# Nanobody variants against a bacterial YgjP-like metallopeptidase domain-containing protein

Target sequence: MSKWKDKYEFKKEVVKYADKLDVTFKRISVRPMSRKWASCSTDGNLNFNDELIEMDKKLGRYVIVHELLHFHYPNHGKLWKSLMRAYLGDYEKLEKQLKSISCR

Starting nanobody (VHH), numbered sequentially along the chain: EVQLQASGGGLVQPGGSLRLSCAASGIIVSLFTLSWYRQAPGKQREVVATIGRKGIKIYQDSVEGRFTISRDMAKNTVYLQMNSLKPEDTAVYFCNALDTRFTDPEYWGQGTQVTVSS

Predicted starting complex, target first:
């Protein structure tokens, strides 16, 4: 099981995927959140739940790619699914794992 | 040949400011993810600031609000503005370039010494 070293490593992974997916936004935060794994404000502030730092990296990557792809594809359509699979492989397994974990 | 040369270090009192520069050749800085790292004596190298290809900036918690990463496309240079310097900021500072378009090749520069002491 691979774990994140710290919040910075997580944020750098977000920047890495943002660069690969041609996505931009104003700021990244990793902070306590209720009932969500991630969100993006209308001001372009991207937030991730700090509980993700203590999980397997694959789960964090799922949330990262999921949120970033919505900048281009607002729905879970065919192209969104194809890109999720290209970057994450069996992302549906990761989705099920995350749903089984209660966020605060 | 890729070359990254960090400069602008020096000796400064606590609370002071320095601006580090990293001049790049062999790459175009706007096409790379750029980072500043530092290494204090006896410690592991740690990242302090990163700027993505699209301008997204991230900072280590210990420097956020005090350090600013930026870049100048015309001069092909990345900067680290360091304000409100503390003794714990004493380290050799290095710049780093990552090409996320391909197999993520990484390039390192030579460092510049920053010393913060009274």
């Amino acid at each position: 099981m691979s774990k994140w070293k710290d919040k910075y490593e997580f944020k750098k992974e977000v920047v890495k995927y943002a660069d690969k997916l041609d996505v931009t936004f104003k700021r990244i935060s990793v902070r306590p959140m209720s009932r969500k794994w991630a969100s993006c404000s209308t001001d372009g502030n991207l937030n991730f739940n700090d509980e993700l730092i203590e999980m397997d990296k694959k789960l964090g990557r799922y949330v990262i790619v999921h949120e970033l792809l919505h900048f281009h594809y607002p729905n879970h359509g065919k192209l969104w699914k194809s890109l999720m699979r290209a970057y994450l492989g069996d992302y549906e397994k990761l989705e099920k794992q995350l749903k089984s974990i209660s966020c605060r | 040949e890729v070359q990254l040369q960090a400069s602008g270090g020096g000796l400064v009192q606590p609370g002071g400011s320095l601006r580090l520069s990293c001049a790049a050749s062999g790459i175009i800085v706007s096409l790379f993810t750029l980072s500043w790292y530092r290494q204090a004596p006896g410690k592991q190298r740690e990242v302090v600031a990163t700027i993505g290809r699209k301008g997204i900036k991230i900072y280590q918690d210990s420097v956020e609000g005090r350090f600013t990463i930026s870049r100048d496309m015309a001069k092909n240079t990345v900067y680290l503005q360091m304000n409100s310097l503390k003794p714990e900021d004493t380290a050799v500072y290095f710049c780093n370039a990552l090409d996320t378009r391909f197999t993520d090749p990484e390039y390192w520069g030579q460092g510049t010494q920053v010393t913060v002491s009274s």

All structures and changes in binding described here come from a computational assessment of predicted interfaces, and none is measured.

## The binding loops along the target helix

The variant T50I+T100N is predicted to be neutral relative to the starting nanobody, which remains the parent sequence. In CDR2, I50 gives up the hydrogen bonds that T50 makes to target Y8 and packs against target K12. In CDR3, N100 keeps the backbone hydrogen bond to target K20, packs on K16 and K20, and hydrogen-bonds to D19. Binder R45 and D61 gain polar contacts around target K5, K7 and Y8, while binder I56 and I58 lose some packing, so gains and losses may cancel.

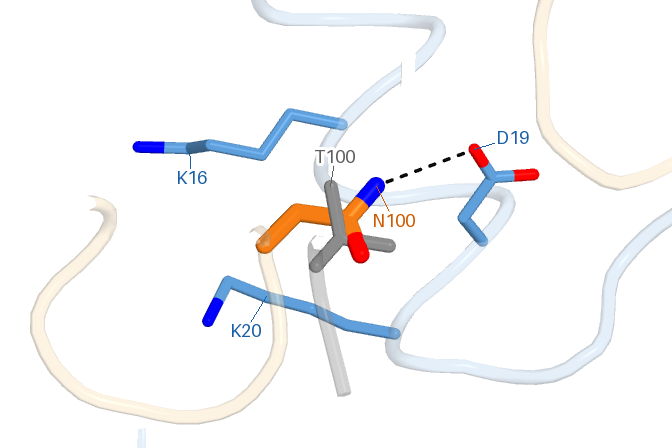
T100N beside target K16, D19 and K20, with the old side chain in gray, the new one in orange and target residues in blue. In every panel, a dashed line is a polar contact in that particular model; only those that persist from model to model count as bonds in the text.

R101L gives a poorer predicted binder. R101 in CDR3 has no stable contact with the target, and leucine only grazes target D19 and K20. Binder D104 loses its salt bridge to target K16, and binder K54 its packing on target D22, which suggests an indirect effect on how the loops sit.

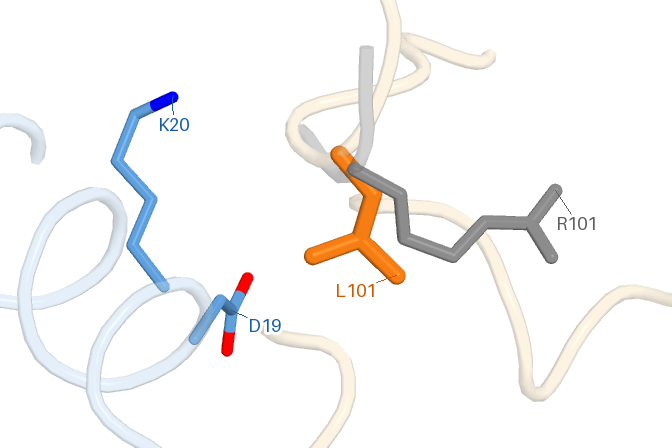
R101L with target D19 and K20.

T33A+I56K is expected to be a much weaker binder. In the parent sequence, T33 of CDR1 hydrogen-bonds to target D19, and I56 of CDR2 packs on target F25 and I28. The variant cannot be placed on the target with confidence. Alanine removes the hydroxyl and lysine brings a charge to a hydrophobic contact, so either change could be responsible.

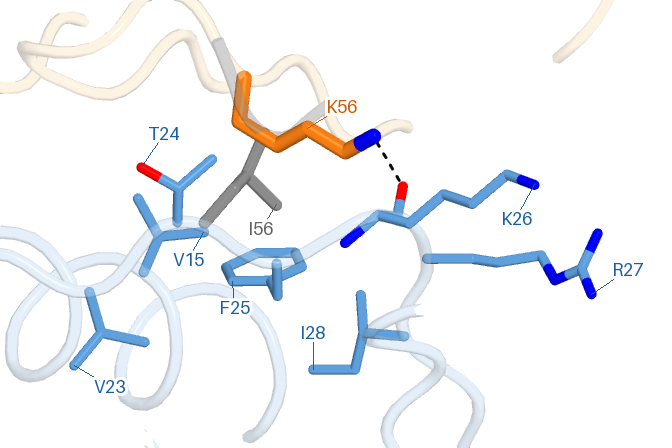
I56K with target V15 and the stretch from V23 to I28.

S35F+F102I is predicted to bind more weakly. The phenyl ring at CDR1 position 35 packs on target K12, which serine hardly reaches, while I102 in CDR3 loses the marginal contact of F102 with target K20. Binder I56 also leaves target I28. The added packing brings no net benefit, although the cost cannot be assigned to either change.

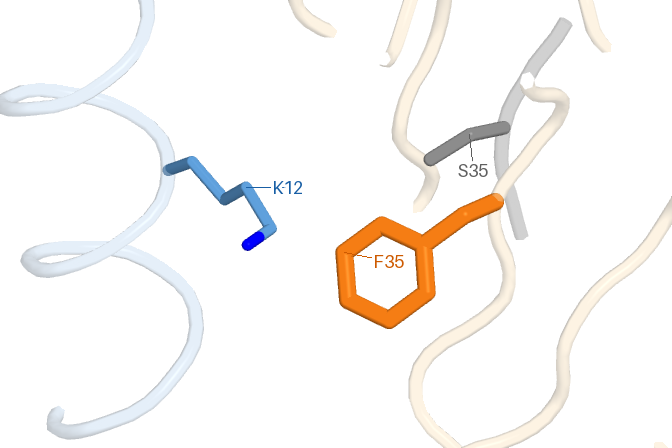
S35F with target K12.

## CDR2, CDR1 and the end of the target helix

K54Q makes no appreciable difference to predicted binding. K54 in CDR2 forms a salt bridge with target D22, packs on D22 and T24, and hydrogen-bonds to T24 through its backbone. Glutamine hydrogen-bonds to D22, still packs on T24 and makes a backbone hydrogen bond to target D19. A positive charge therefore appears dispensable here.

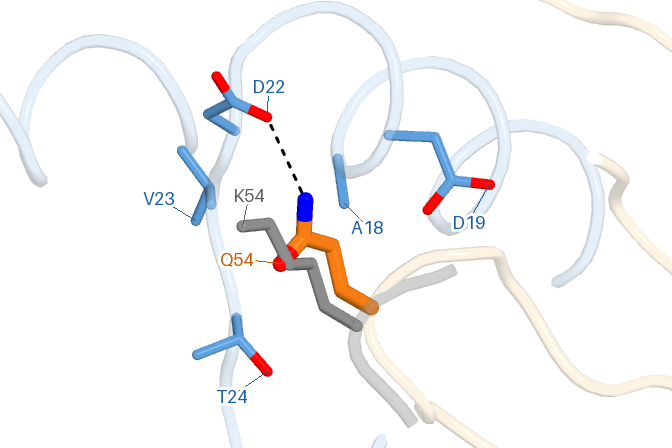
K54Q with target A18, D19, D22, V23 and T24.

G52I is predicted to be strongly deleterious. G52 in CDR2 lies just within reach of target V15 and D19, and with isoleucine no reliable binding arrangement emerges. A branched side chain may not fit so close to the helix, or the loop may need a backbone shape that glycine permits.

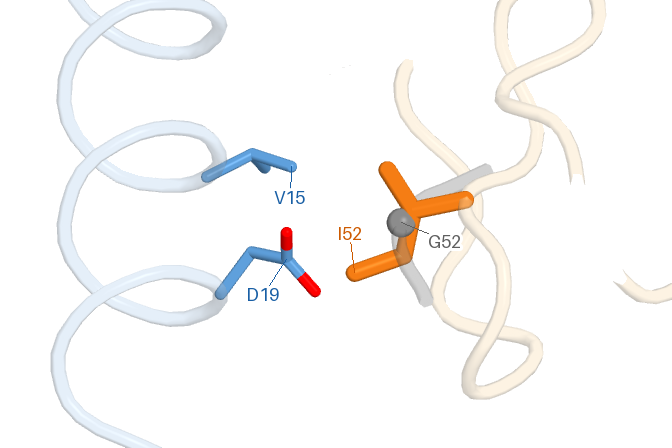
G52I with target V15 and D19.

T33L+K54L is expected to be a much stronger binder and becomes the parent sequence. L33 trades the hydrogen bond to target D19 for packing on V15 and K16. L54 trades the salt bridge and backbone hydrogen bond of lysine for packing on target D22 and V23. Binder L98 also comes to rest on target K16, while binder I56 loses target I28. The leucines plausibly bury nonpolar surface, including the aliphatic parts of charged side chains, but their separate contributions are unresolved.

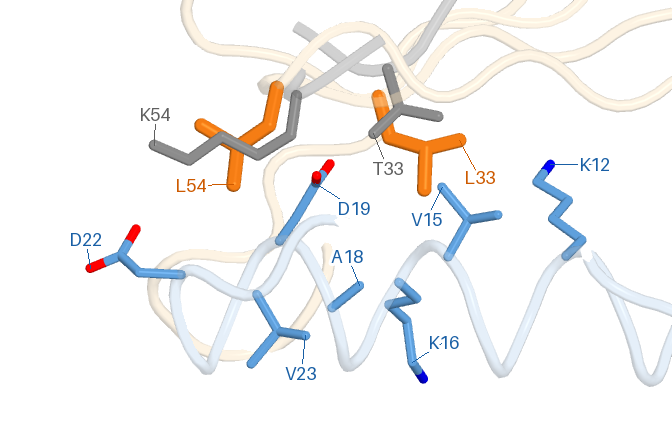
T33L+K54L with target K12, V15, K16, A18, D19, D22 and V23.

L54N+K57T is about level with the new parent sequence by the score and is not retained. N54 replaces the packing on target D22 and V23 with a hydrogen bond to the V23 backbone and packing on T24. Neither residue at CDR2 position 57 holds a contact with the target. Binder A49 and F102 gain backbone hydrogen bonds to target Y8 and K20, respectively, perhaps offsetting the loss of a salt bridge between binder R53 and target D22.

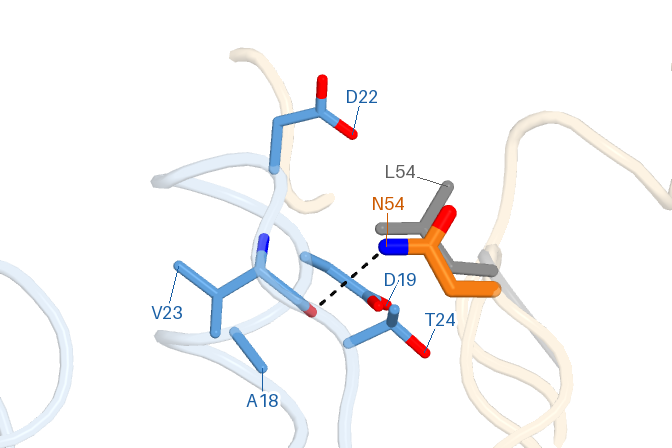
L54N with target A18, D19, D22, V23 and T24.

## CDR1 and CDR3 on the helix face

F32H is predicted to be neutral. Neither ring at this CDR1 position engages the target consistently, which may explain why the more polar histidine is tolerated. Binder L54 adds packing on target T24 without evident benefit.

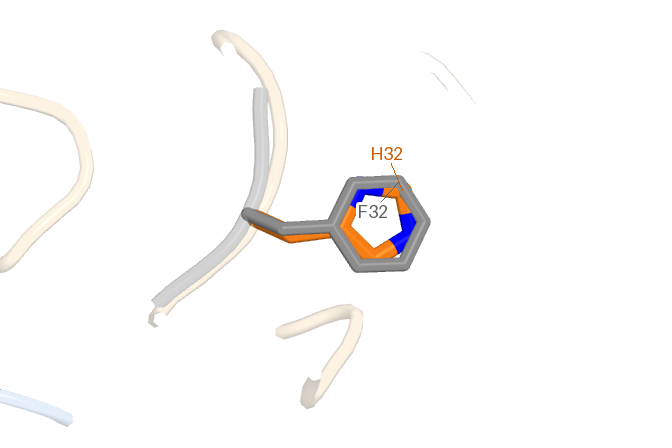
F32H, with no target residue close enough to be drawn.

With L33I, predicted binding is essentially unchanged. Isoleucine preserves the packing on target V15 and K16 and extends it to D19, which binder T100 ceases to pack against. Binder L54 again reaches target T24. The site seems to accept either branching pattern in an aliphatic side chain of this size.

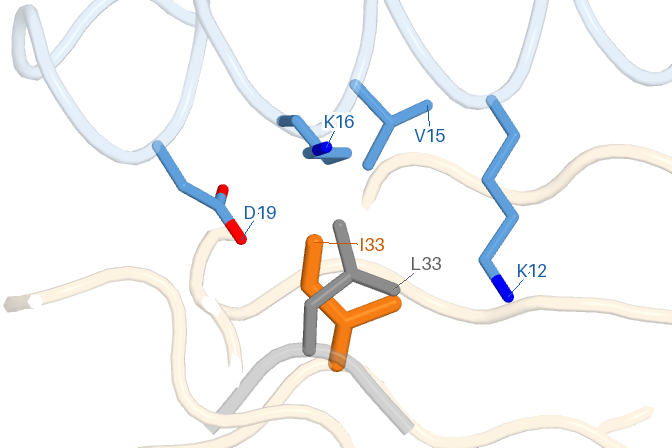
L33I with target K12, V15, K16 and D19.

F102P is neither a better nor a poorer predicted binder. Proline, like phenylalanine, only brushes target K20, and binder I58 gains a backbone hydrogen bond to target Y8. The aromatic ring at this CDR3 position appears to contribute little.

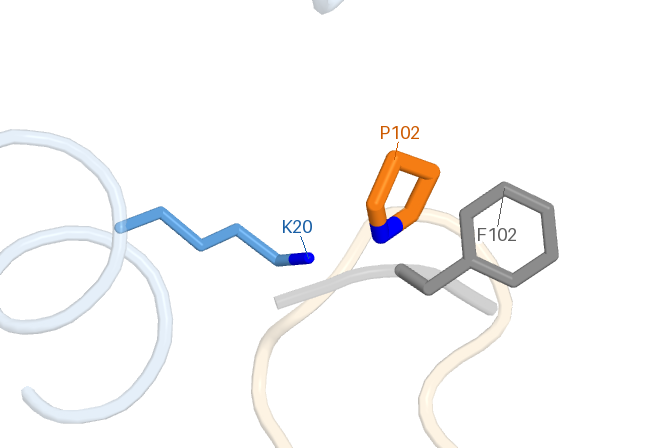
F102P with target K20.

## CDR2 and the target loop

G52I, now in the parent sequence carrying L33 and L54, is predicted to bind far more weakly. Glycine still sits at the edge of contact with target V15 and D19, and isoleucine again leaves the complex without a dependable model. The recurrence in both backgrounds supports a local constraint on space or backbone shape.

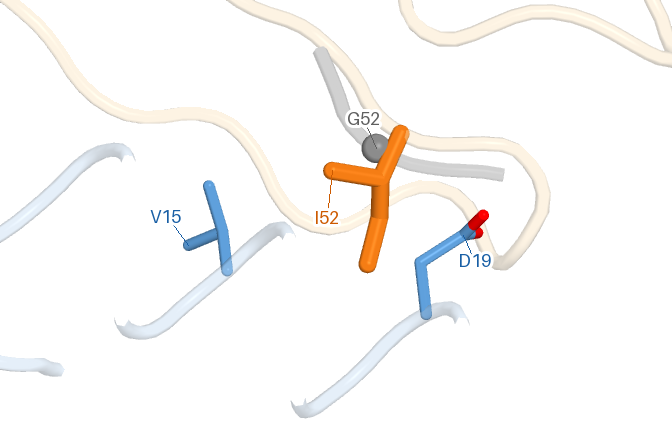
G52I in the leucine-bearing background, with target V15 and D19.

I56W is markedly inferior by the score. I56 packs on target T24 and F25, whereas tryptophan spreads across V15, F25, K26 and R27, and binder L54 picks up T24. The contacts alone do not explain the predicted loss. The large indole may be accommodated only at the cost of strain, so broader contact need not mean a better fit.

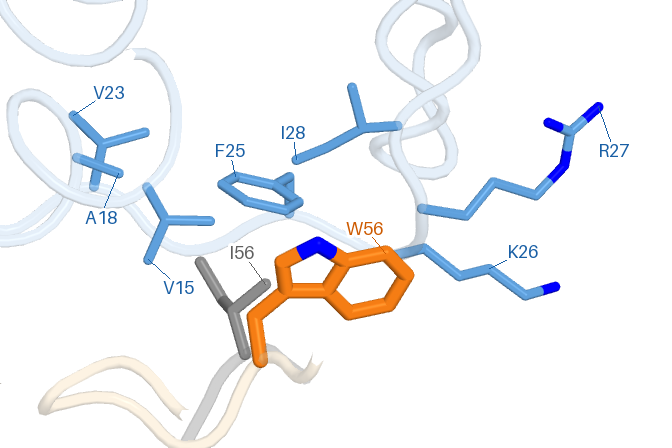
I56W with target V15, A18, V23 and F25 to I28.

L54S+L98F is a much poorer predicted binder. Serine is short and only skims target D19, V23 and T24, losing the packing of leucine on D22 and V23. F98 in CDR3 packs on target K16 as L98 does. Binder R53 and D104 lose their salt bridges to target D22 and K16, respectively, and binder T100 loses its backbone hydrogen bond to target K20. Both loops appear disturbed, and either change may contribute.

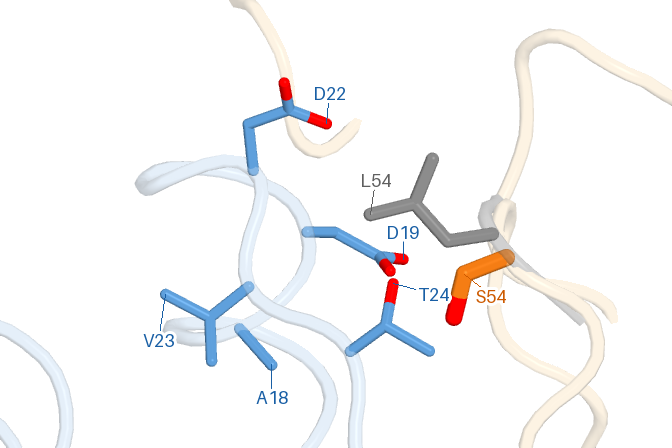
L54S with target A18, D19, D22, V23 and T24.

L54D is predicted to be deleterious. Aspartate packs on and hydrogen-bonds to target T24 but abandons D22 and V23, and the salt bridge from binder R53 to target D22 disappears. Added contacts from binder A49, I56 and F102 do not compensate. A carboxylate near target D19 and D22 is probably repelled. Lost packing may also matter, although the uncharged N54 is tolerated in the company of K57T.

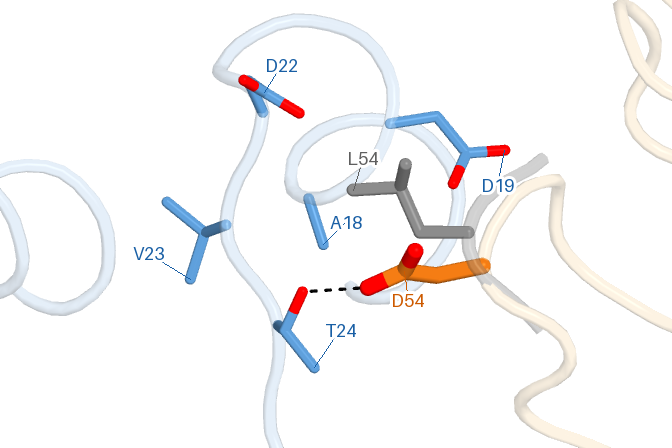
L54D with target A18, D19, D22, V23 and T24.

## CDR2 and its neighbors across the interface

Y59F is expected to bind about as well as the parent sequence. Both rings make only glancing contact with target Y8, so the hydroxyl at this CDR2 position seems to have no role in the interface.

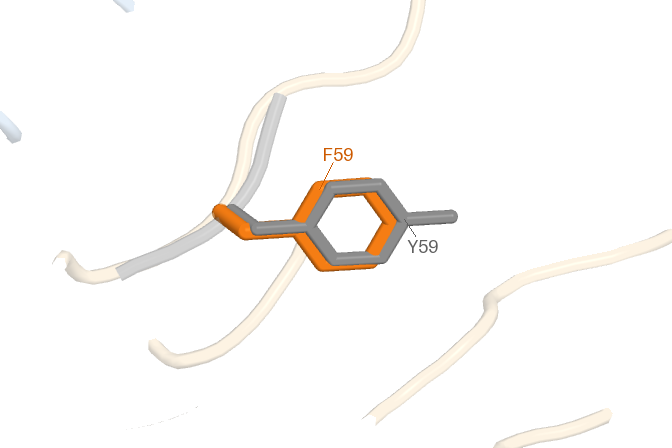
Y59F, with no target residue close enough to be drawn.

R53K+I56R is expected to be a weaker binder. K53 retains packing on target D19 and the hydrogen bond from its own backbone, but loses the hydrogen bond to the D19 backbone and the salt bridge to D22. A guanidinium group can span neighboring acceptors more readily than the amine of lysine. R56 exchanges packing on target T24 and F25 for packing and hydrogen bonds along F25 and K26, the latter to their backbone. Binder N96 gains a hydrogen bond to target K12, and binder L54 loses target V23. The two changes cannot be separated.

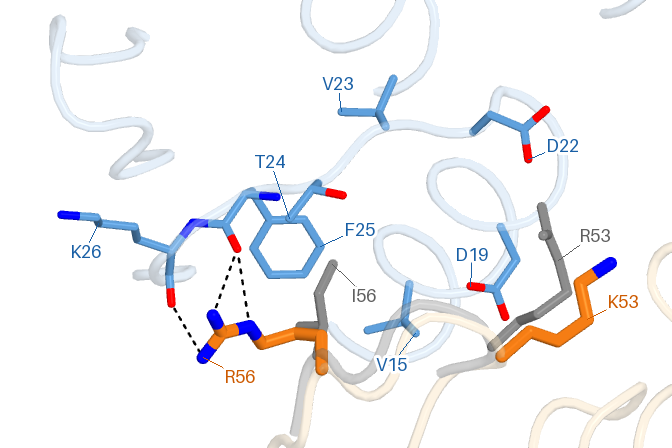
R53K+I56R with target V15, D19 and D22 to K26.

L33K+G52D is predicted to bind much more weakly. No credible docked structure is obtained, so new contacts cannot be described. Lysine would place a positive charge where leucine packs on target V15 and K16, and aspartate would add bulk and negative charge near target V15 and D19. Either could be disruptive, and the result agrees with the earlier sensitivity of position 52.

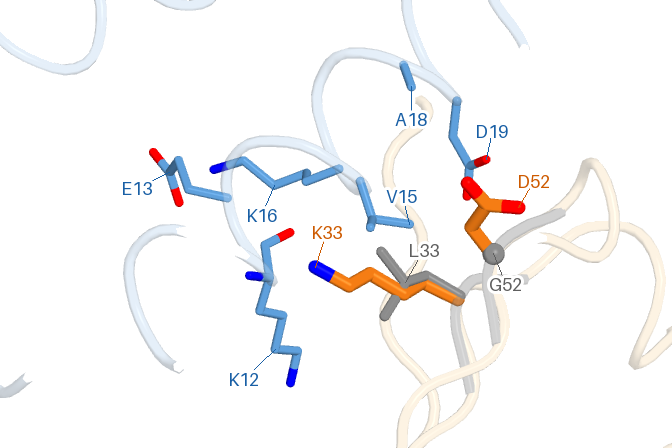
L33K+G52D laid onto the pose of the parent sequence, with target K12, E13, V15, K16, A18 and D19.

K57T alone is predicted to be beneficial and is carried forward. Neither lysine nor threonine contacts the target steadily. Binder L54 gains packing on target T24, but this also occurs in neutral variants, so the contacts do not account for the improvement. Threonine might stabilize the local backbone, or removing a positive charge might help against a lysine-rich surface. In hindsight, L54N may cancel this gain in L54N+K57T.

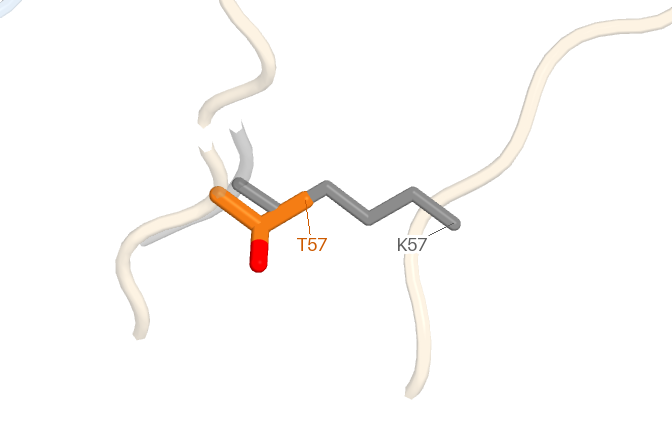
K57T, with no target residue close enough to be drawn.

## The interface as a whole

The best design carries T33L+K54L+K57T and is predicted to bind far more tightly than the starting nanobody, with a confidently modelled interface.

Its sequence is: EVQLQASGGGLVQPGGSLRLSCAASGIIVSLFLLSWYRQAPGKQREVVATIGRLGITIYQDSVEGRFTISRDMAKNTVYLQMNSLKPEDTAVYFCNALDTRFTDPEYWGQGTQVTVSS

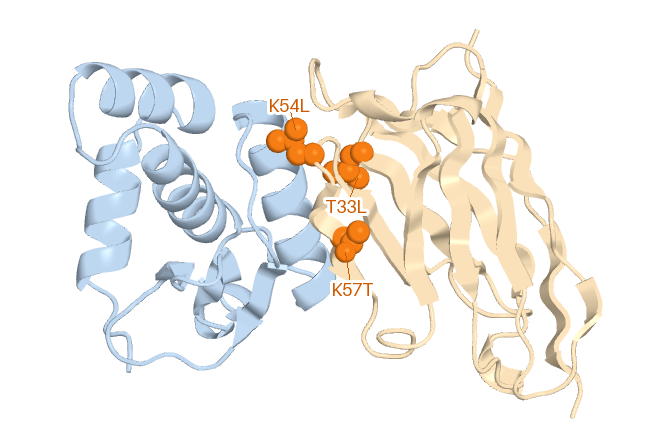
The final complex, with the target in pale blue, the binder in pale orange and the side chains that differ from the start as orange spheres.

The predictions favor a binder that covers the target helix from Y8 to K20 and the adjoining loop from D22 to F25. At one end, binder V47, I58 and Q60 pack on target Y8, and binder A49 and T50 hydrogen-bond to it. Binder I58 also covers target K11, K12 and V15, and binder Y37 hydrogen-bonds to K12. At the other end of the helix, binder L98 packs on target K16, binder T100 hydrogen-bonds to K20 through its backbone, and binder D104 forms salt bridges with both lysines. Most of these positions are not varied alone, so their roles are inferred from the modelled structure.

The preferred side chains are leucine or isoleucine at binder position 33, against target V15 and K16, and leucine at 54, against the target loop, although an uncharged amide at 54 is tolerated in the backgrounds tried. The predictions also favor glycine at 52, isoleucine at 56 against target F25, threonine at 57 and the original arginine at 101. Arginine at 53, bridging target D19 and D22, appears worth keeping. Positions 32, 59 and 102 each accept a substitution with little predicted effect.

The clearest things to avoid are bulk at 52, a negative charge at 54 and tryptophan at 56. Basic residues at 33 or 56, serine at 54 and phenylalanine at 35 or 98 are also suspect, but each occurs only alongside a second change.